# Reshaping a nanobody against a Sulfobacillus HTH protein

The target is an HTH XRE-family like protein from Sulfobacillus thermotolerans, possibly one domain of it: MADLHEAVQRVATLIDAAITARKDVSMNQIALYADVSNGYLSRIRRGMLSHPPSPEILKRLAPHLRVPYDELLRAAGYITSPRDIPEEMGVFLRAQRELADDDFRELVNYALYQLHKTQQKRESEVKA

The starting binder is a nanobody of 112 residues: EVQLVESGGGLVQAGGSLRLSCVASGITISGRRLAWYRQPPGNERDWVATILNDFTVYADSVKGRFTVSRDNAKNTLYLQMNSLEPEDTATYYCWDHNGDIWGQGTLVTVSS

Predicted complex (target, then binder):
Amino acid sequence: MADLHEAVQRVATLIDAAITARKDVSMNQIALYADVSNGYLSRIRRGMLSHPPSPEILKRLAPHLRVPYDELLRAAGYITSPRDIPEEMGVFLRAQRELADDDFRELVNYALYQLHKTQQKRESEVKA
Amino acid sequence: EVQLVESGGGLVQAGGSLRLSCVASGITISGRRLAWYRQPPGNERDWVATILNDFTVYADSVKGRFTVSRDNAKNTLYLQMNSLEPEDTATYYCWDHNGDIWGQGTLVTVSS
């Protein structure tokens, strides 16, 4: 809970700074180019989300913010080391770059499903 | 009343260093998004760096040369500026993003 809040705030900080640094485009233009609603981007930069944006959203934003995708992932807590990316994370990052959006979304959904199952198992074991 | 007061500006030779301070009153800096901006003579304010607790972000033009830090006990934000260039000449401001409060600024002049 606290770690997710900090990640939301780090992403907000990085994205707000990146938007502020762009003298040539507005936030609304960045949202348009990244295919993200103005309201959602506004909530991201203000740190008002309950979870960090998905890797897919960060990938869409990265070129239009002129921020490296791995830097956004690191701020959001999806990777933990600037230089020591676990092999499994390296595969995930490559999948983000190379898979079609729908295929990557399915990968993310499966990961979320597994995380949910793990949480339910932990809760059942604690109650037992 | 919330106030931010910058200090530490002055005249320095190219290649030199300065450390700016921003003392906050009326707020506690812990957990707040705080930033340094600068306004070169005759130009708009430009973003320099932002800090949220220990998380820092820098403009490309200052990465590797400037370091932002804070001291919560002194309620103070710092900007360490190394390898200064004439293009760094500006009035430097600290800004509290949460309250939209600006300091009055401190002038840094870098001579060749």

The site runs along a target helix from E6 to A21, joined by helical R45, R46 and A75 and loop residues K23 and G47. The binder meets it with its CDR loops and two framework residues: D46 forms a salt bridge with target K23, and W47 lies against target A17, T20 and A21.

Every structure and binding outcome here is computed, and none has been measured. Numbering is sequential along each chain, not by an antibody scheme. Each mutant is built from and compared with the template, the best design so far.

## 1. R33W

Binder R33, in CDR1, rests against target A12 and T13, hydrogen-bonds to T13 and the R45 backbone, and forms a salt bridge with D16. So if I introduce R33W, does predicted binding go down?

Result: Yes, it drops steeply, and no reliable pose emerges. A rigid, neutral indole probably cannot replace arginine's long reach and multiple hydrogen-bond donors. The template stays.

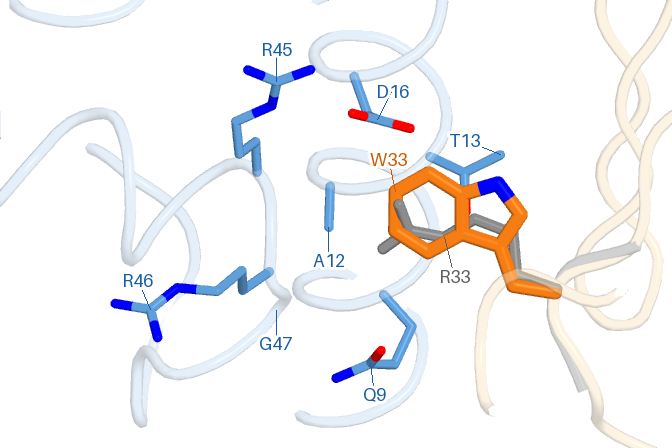
R33W laid onto the template's pose, with the old side chain gray, the new one orange, and target residues including T13, D16 and R45 blue. These views use one predicted model apiece and draw its polar contacts as dashes; the text counts only contacts that most of the models share.

## 2. T50N

Binder T50, in CDR2, sits against target T13. Suppose someone swapped in asparagine. Would that be an upgrade for predicted binding?

Result: Yes, an upgrade. N50 hydrogen-bonds to target D16 and the T13 backbone, probably because its amide reaches farther than threonine's hydroxyl. Binder R33 gives up its D16 salt bridge and T13 packing but gains a hydrogen bond to the target's A12 backbone. This mutant becomes the template.

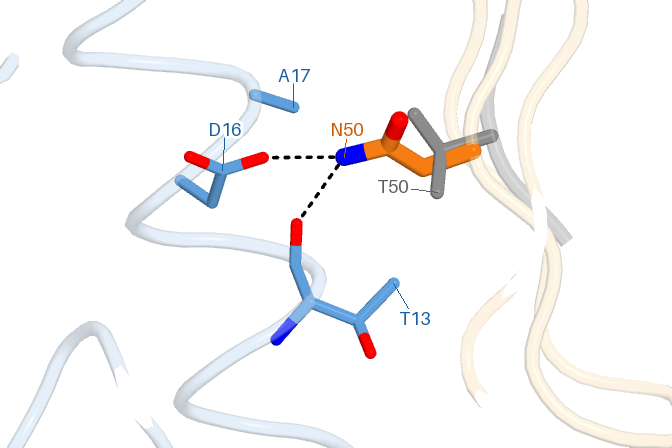
T50N beside target T13, D16 and A17.

## 3. N50T and L52V

Binder N50 bonds to target T13 and D16, while L52, also in CDR2, leans on target Q9 and R10. Could N50T with L52V cost the binder some of its modelled grip?

Result: Yes, the grip loosens. T50 merely rests on T13, and V52 touches Q9 and T13 but misses R10. Binder R33 trades its A12 backbone bond for the D16 salt bridge again. Undoing T50N plausibly hurts, but valine's share cannot be separated. Neither substitution is kept.

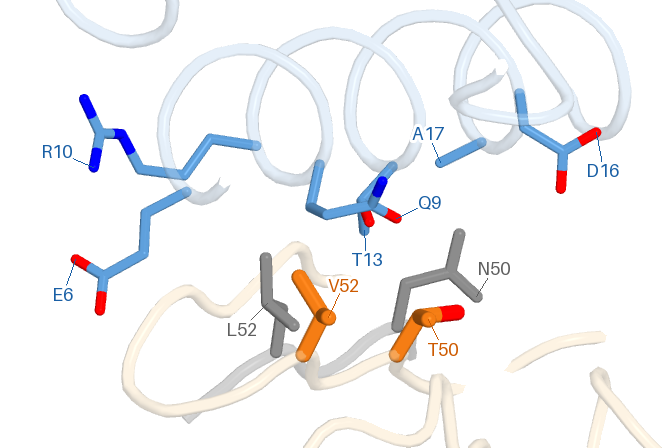
N50T and L52V near target Q9, R10, T13 and D16.

## 4. V57R

Binder V57, in CDR2, nestles against target L14 and A17. Is the V57R mutant worth pursuing for binding?

Result: No, it is predicted to bind far worse, with no dependable placement on the target. A long, charged side chain likely suits this small nonpolar patch poorly. V57 stays.

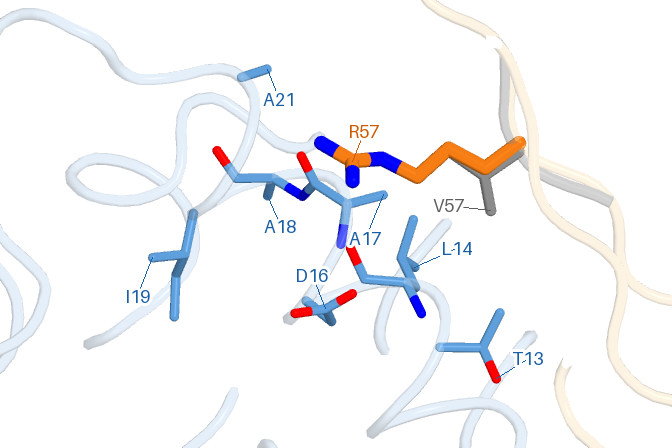
V57R laid onto the template's pose near target L14 and A17.

## 5. R33D and F55L

Binder R33 bonds to target T13 and the A12 and R45 backbones. F55, in CDR2, covers target R10, T13, L14 and A75. Do R33D and F55L bring about stronger predicted binding than the template's?

Result: No, binding weakens greatly and the pose is uncertain. Aspartate cannot donate arginine's hydrogen bonds and may repel target D16, while leucine lacks a broad ring. Either could be responsible, and both are dropped.

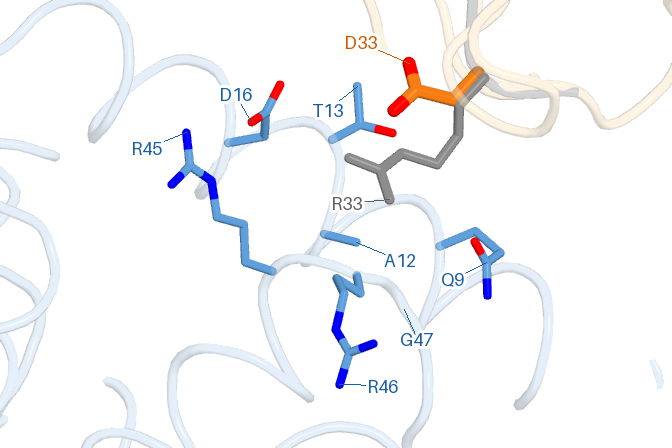
R33D laid onto the template's pose near target A12, T13, D16 and R45.

## 6. F55Y

The ring of binder F55 contacts target R10, T13, L14 and A75. Would ordering F55Y give me a better predicted binder than I have now?

Result: Yes, a better binder. Y55 keeps R10, T13 and L14 but loses A75, and its hydroxyl shows no new hydrogen bond, so the contacts do not explain the gain. The template now carries N50 and Y55.

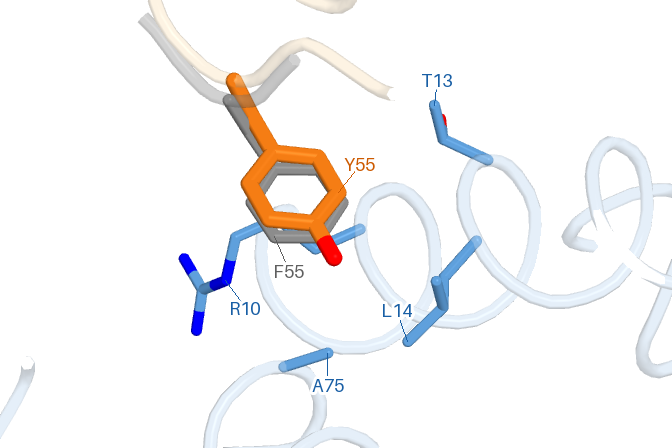
F55Y beside target R10, T13, L14 and A75.

## 7. R32N

Binder R32, in CDR1, makes no lasting contact with the target. So if I introduce R32N, does predicted binding go down?

Result: No, it holds about steady. N32 finds no stable partner either, which suggests that this position lies outside the interface. The template keeps R32.

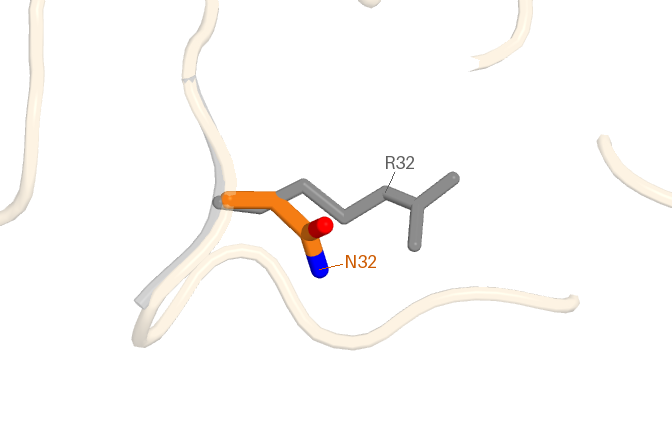
R32N, with no target residue close enough to be drawn.

## 8. L52F and Y55F

Binder L52 touches target Q9 and R10, and Y55 touches R10, T13 and L14. Suppose someone swapped in phenylalanine at both. Would that be an upgrade for predicted binding?

Result: Yes, an upgrade. F52 spreads across target E6, Q9, R10 and T13, F55 regains A75, and binder N50 now also presses on T13. A flat ring at 52 may cover the carbon-rich stems of these polar residues better than leucine, though this mutant alone cannot assign credit. The new template has N50, F52 and F55.

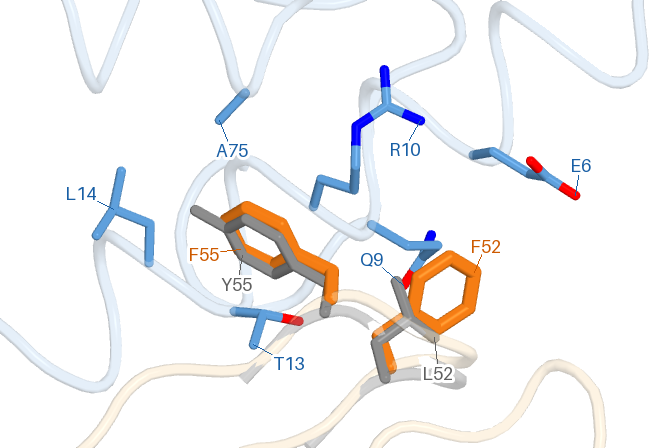
L52F and Y55F against target E6, Q9, R10, T13, L14 and A75.

## 9. F52Q

Binder F52 lies across target E6, Q9, R10 and T13. Could F52Q cost the binder some of its modelled grip?

Result: Yes, the grip loosens sharply, leaving no trustworthy pose. Although these target residues are polar, they seem to favor a nonpolar cover over a flexible amide. F52 stays.

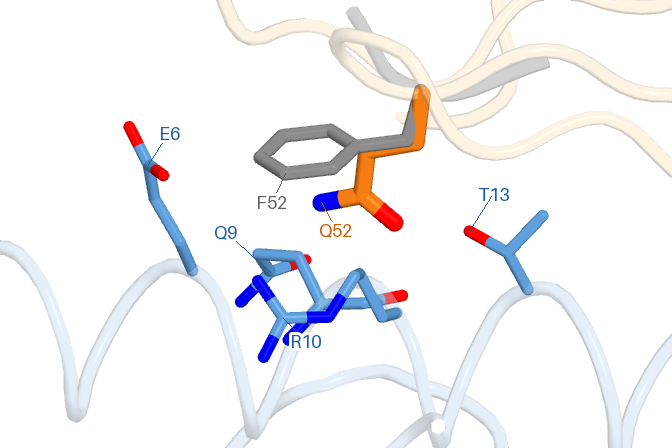
F52Q laid onto the template's pose near target E6, Q9, R10 and T13.

## 10. N50L and F55L

Binder N50 bonds to target D16 and the T13 backbone, while F55 rests on R10, T13, L14 and A75. Is the N50L and F55L mutant worth pursuing for binding?

Result: No, it is predicted to bind far worse and has no convincing pose. Leucine's side chain offers neither the hydrogen bonds of N50 nor the flat face of F55, and either loss might matter. The template is unchanged.

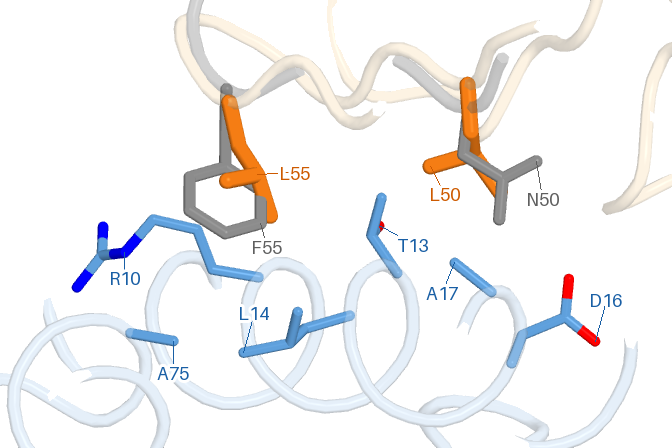
N50L and F55L laid onto the template's pose near target R10, T13, L14, D16 and A75.

## 11. F55Y

Binder F55, now alongside F52, contacts target R10, T13, L14 and A75. Does F55Y bring about stronger predicted binding than the template's?

Result: No, binding roughly matches the template's, so F55 stays. Y55 again keeps R10, T13 and L14 and loses A75. Its earlier advantage beside L52 does not carry over. Because the two rings are about equivalent here, the gain in mutant 8 points to L52F.

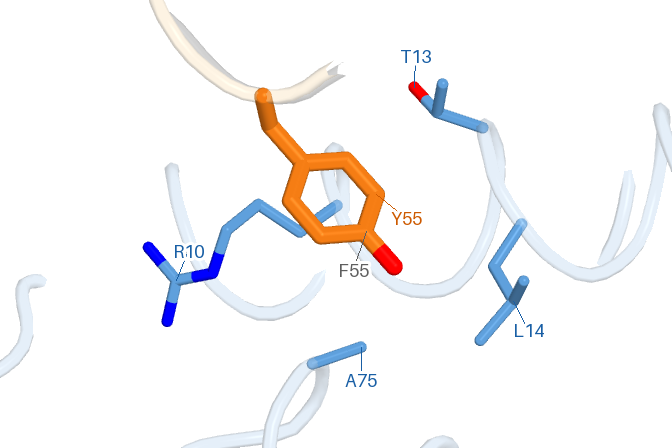
F55Y near target R10, T13, L14 and A75.

## 12. F52G and F55Y

Binder F52 covers target E6, Q9, R10 and T13, and F55 covers R10, T13, L14 and A75. Would ordering F52G with F55Y give me a better predicted binder than I have now?

Result: No, a far worse binder, with no reliable pose. F55Y alone makes little difference, so glycine is the likely cause: it removes the ring's packing surface and may loosen the loop. Neither substitution is kept.

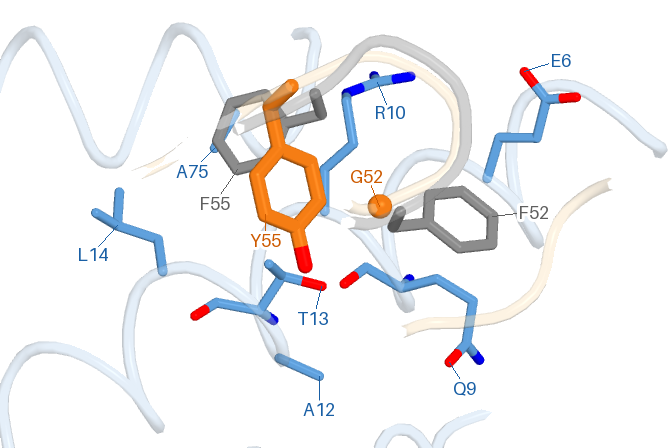
F52G and F55Y laid onto the template's pose near target E6, Q9, R10, T13 and L14.

## 13. R33I

Binder R33 lies against target Q9 and A12 and bonds to T13 and the A12 and R45 backbones. So if I introduce R33I, does predicted binding go down?

Result: Yes, it drops steeply. I33 only grazes Q9, A12 and T13. Binder Y37 newly touches target T20, and binder H97 settles against target D16, but these apparently cannot make up for the lost hydrogen bonds. R33 stays.

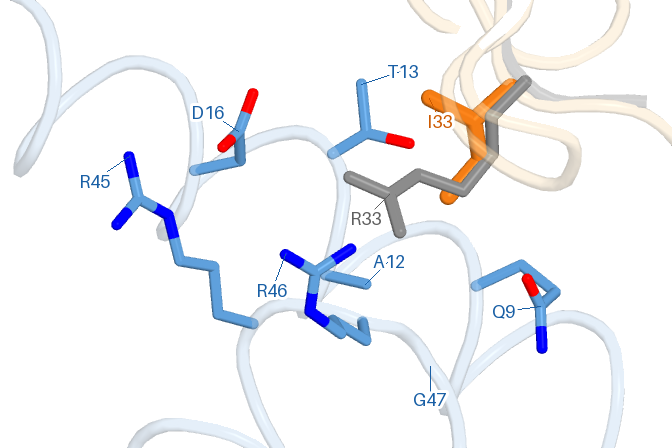
R33I near target Q9, A12, T13 and R45.

## 14. R33W

In this template, binder R33 bonds to target A12, T13 and R45 without its original D16 salt bridge. Suppose someone swapped in tryptophan now. Would that be an upgrade for predicted binding?

Result: No, a large downgrade, again without a credible pose. Since there is no salt bridge to lose this time, arginine's shape and hydrogen bonds probably matter in their own right. The template stands.

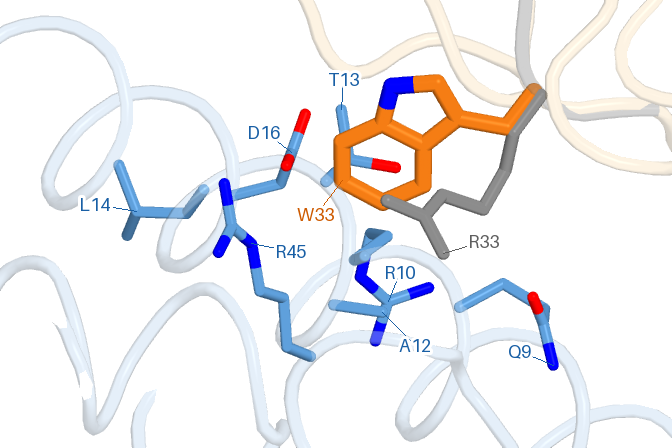
R33W laid onto the template's pose near target Q9, A12, T13 and R45.

## 15. R33Q and N50L

Binder R33 hydrogen-bonds to target A12, T13 and R45, and N50 to T13 and D16. Could R33Q with N50L cost the binder some of its modelled grip?

Result: Yes, the grip loosens greatly, and the placement is uncertain. Glutamine is shorter than arginine and uncharged, and leucine removes the amide at 50. Both plausibly disrupt the bonds around T13, but their effects cannot be told apart. Both are discarded.

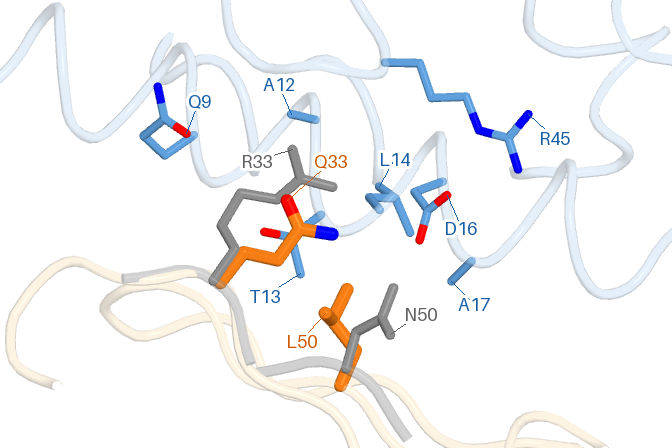
R33Q and N50L laid onto the template's pose near target A12, T13, D16 and R45.

## 16. R33N

Binder R33 reaches past target Q9, A12 and T13 to the R45 backbone. Is the R33N mutant worth pursuing for binding?

Result: No, it is predicted to bind far worse, with no dependable pose. Asparagine can donate hydrogen bonds but is probably too short to span these partners. R33 stays.

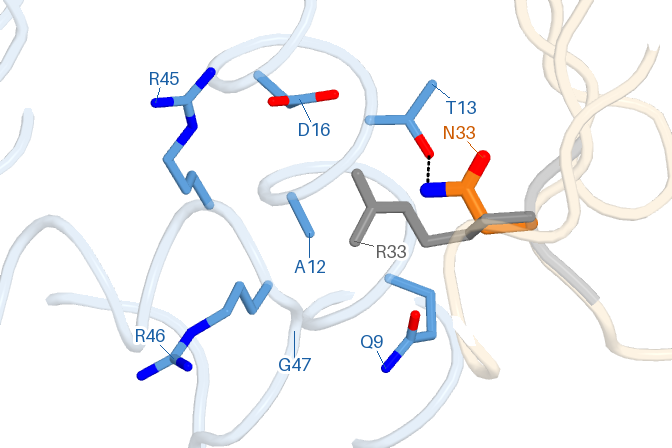
R33N near target Q9, A12, T13 and R45.

## 17. V57Y

Binder V57 fits against target L14 and A17. Does V57Y bring about stronger predicted binding than the template's?

Result: No, binding weakens greatly, and no firm pose emerges. Neutral tyrosine fares poorly here just as charged arginine does, suggesting that space is limited. V57 stays.

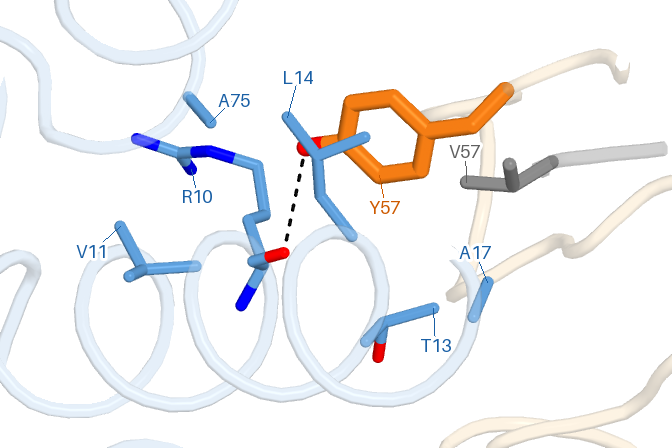
V57Y near target T13, L14 and A17.

## The overall best design

Mutant 8 is the best design, differing from the start by T50N and L52F. It is predicted to bind far better than the starting nanobody, and its modelled interface is confident.

Its sequence is: EVQLVESGGGLVQAGGSLRLSCVASGITISGRRLAWYRQPPGNERDWVANIFNDFTVYADSVKGRFTVSRDNAKNTLYLQMNSLEPEDTATYYCWDHNGDIWGQGTLVTVSS

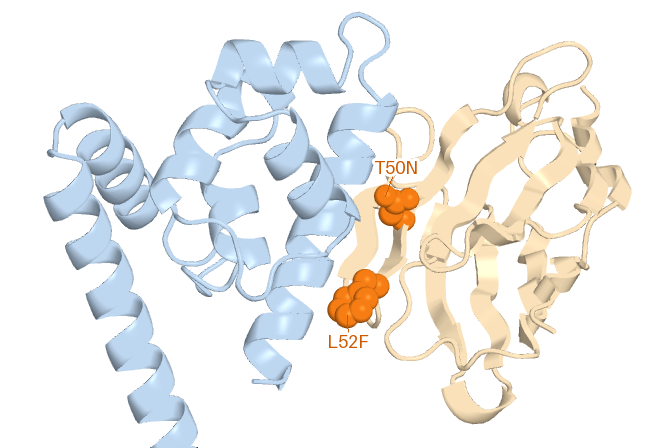
The whole final complex, with the target pale blue, the binder pale orange, and the side chains that differ from the start as orange spheres.

## What this target wants from a binder

The predictions favor hydrogen-bond donors and aromatic rings gathered around target T13. At binder position 33 they favor arginine, long enough to link T13 with the A12 and R45 backbones. At 50 they favor asparagine, which bonds to target D16 and the T13 backbone.

At binder 52, phenylalanine does best, covering target E6, Q9, R10 and T13. Beside it, position 55 accepts phenylalanine or tyrosine over R10, T13 and L14. Position 57 favors compact, nonpolar valine against L14 and A17. Framework D46 and W47 contact target K23 and the A17 and T20 patch respectively, though neither is varied here.

The predictions argue against replacing binder R33, putting glutamine or glycine at 52, or placing a large side chain at 57. Leucine at 50 or 55 appears only in poorly faring double mutants, so the case against it is less certain.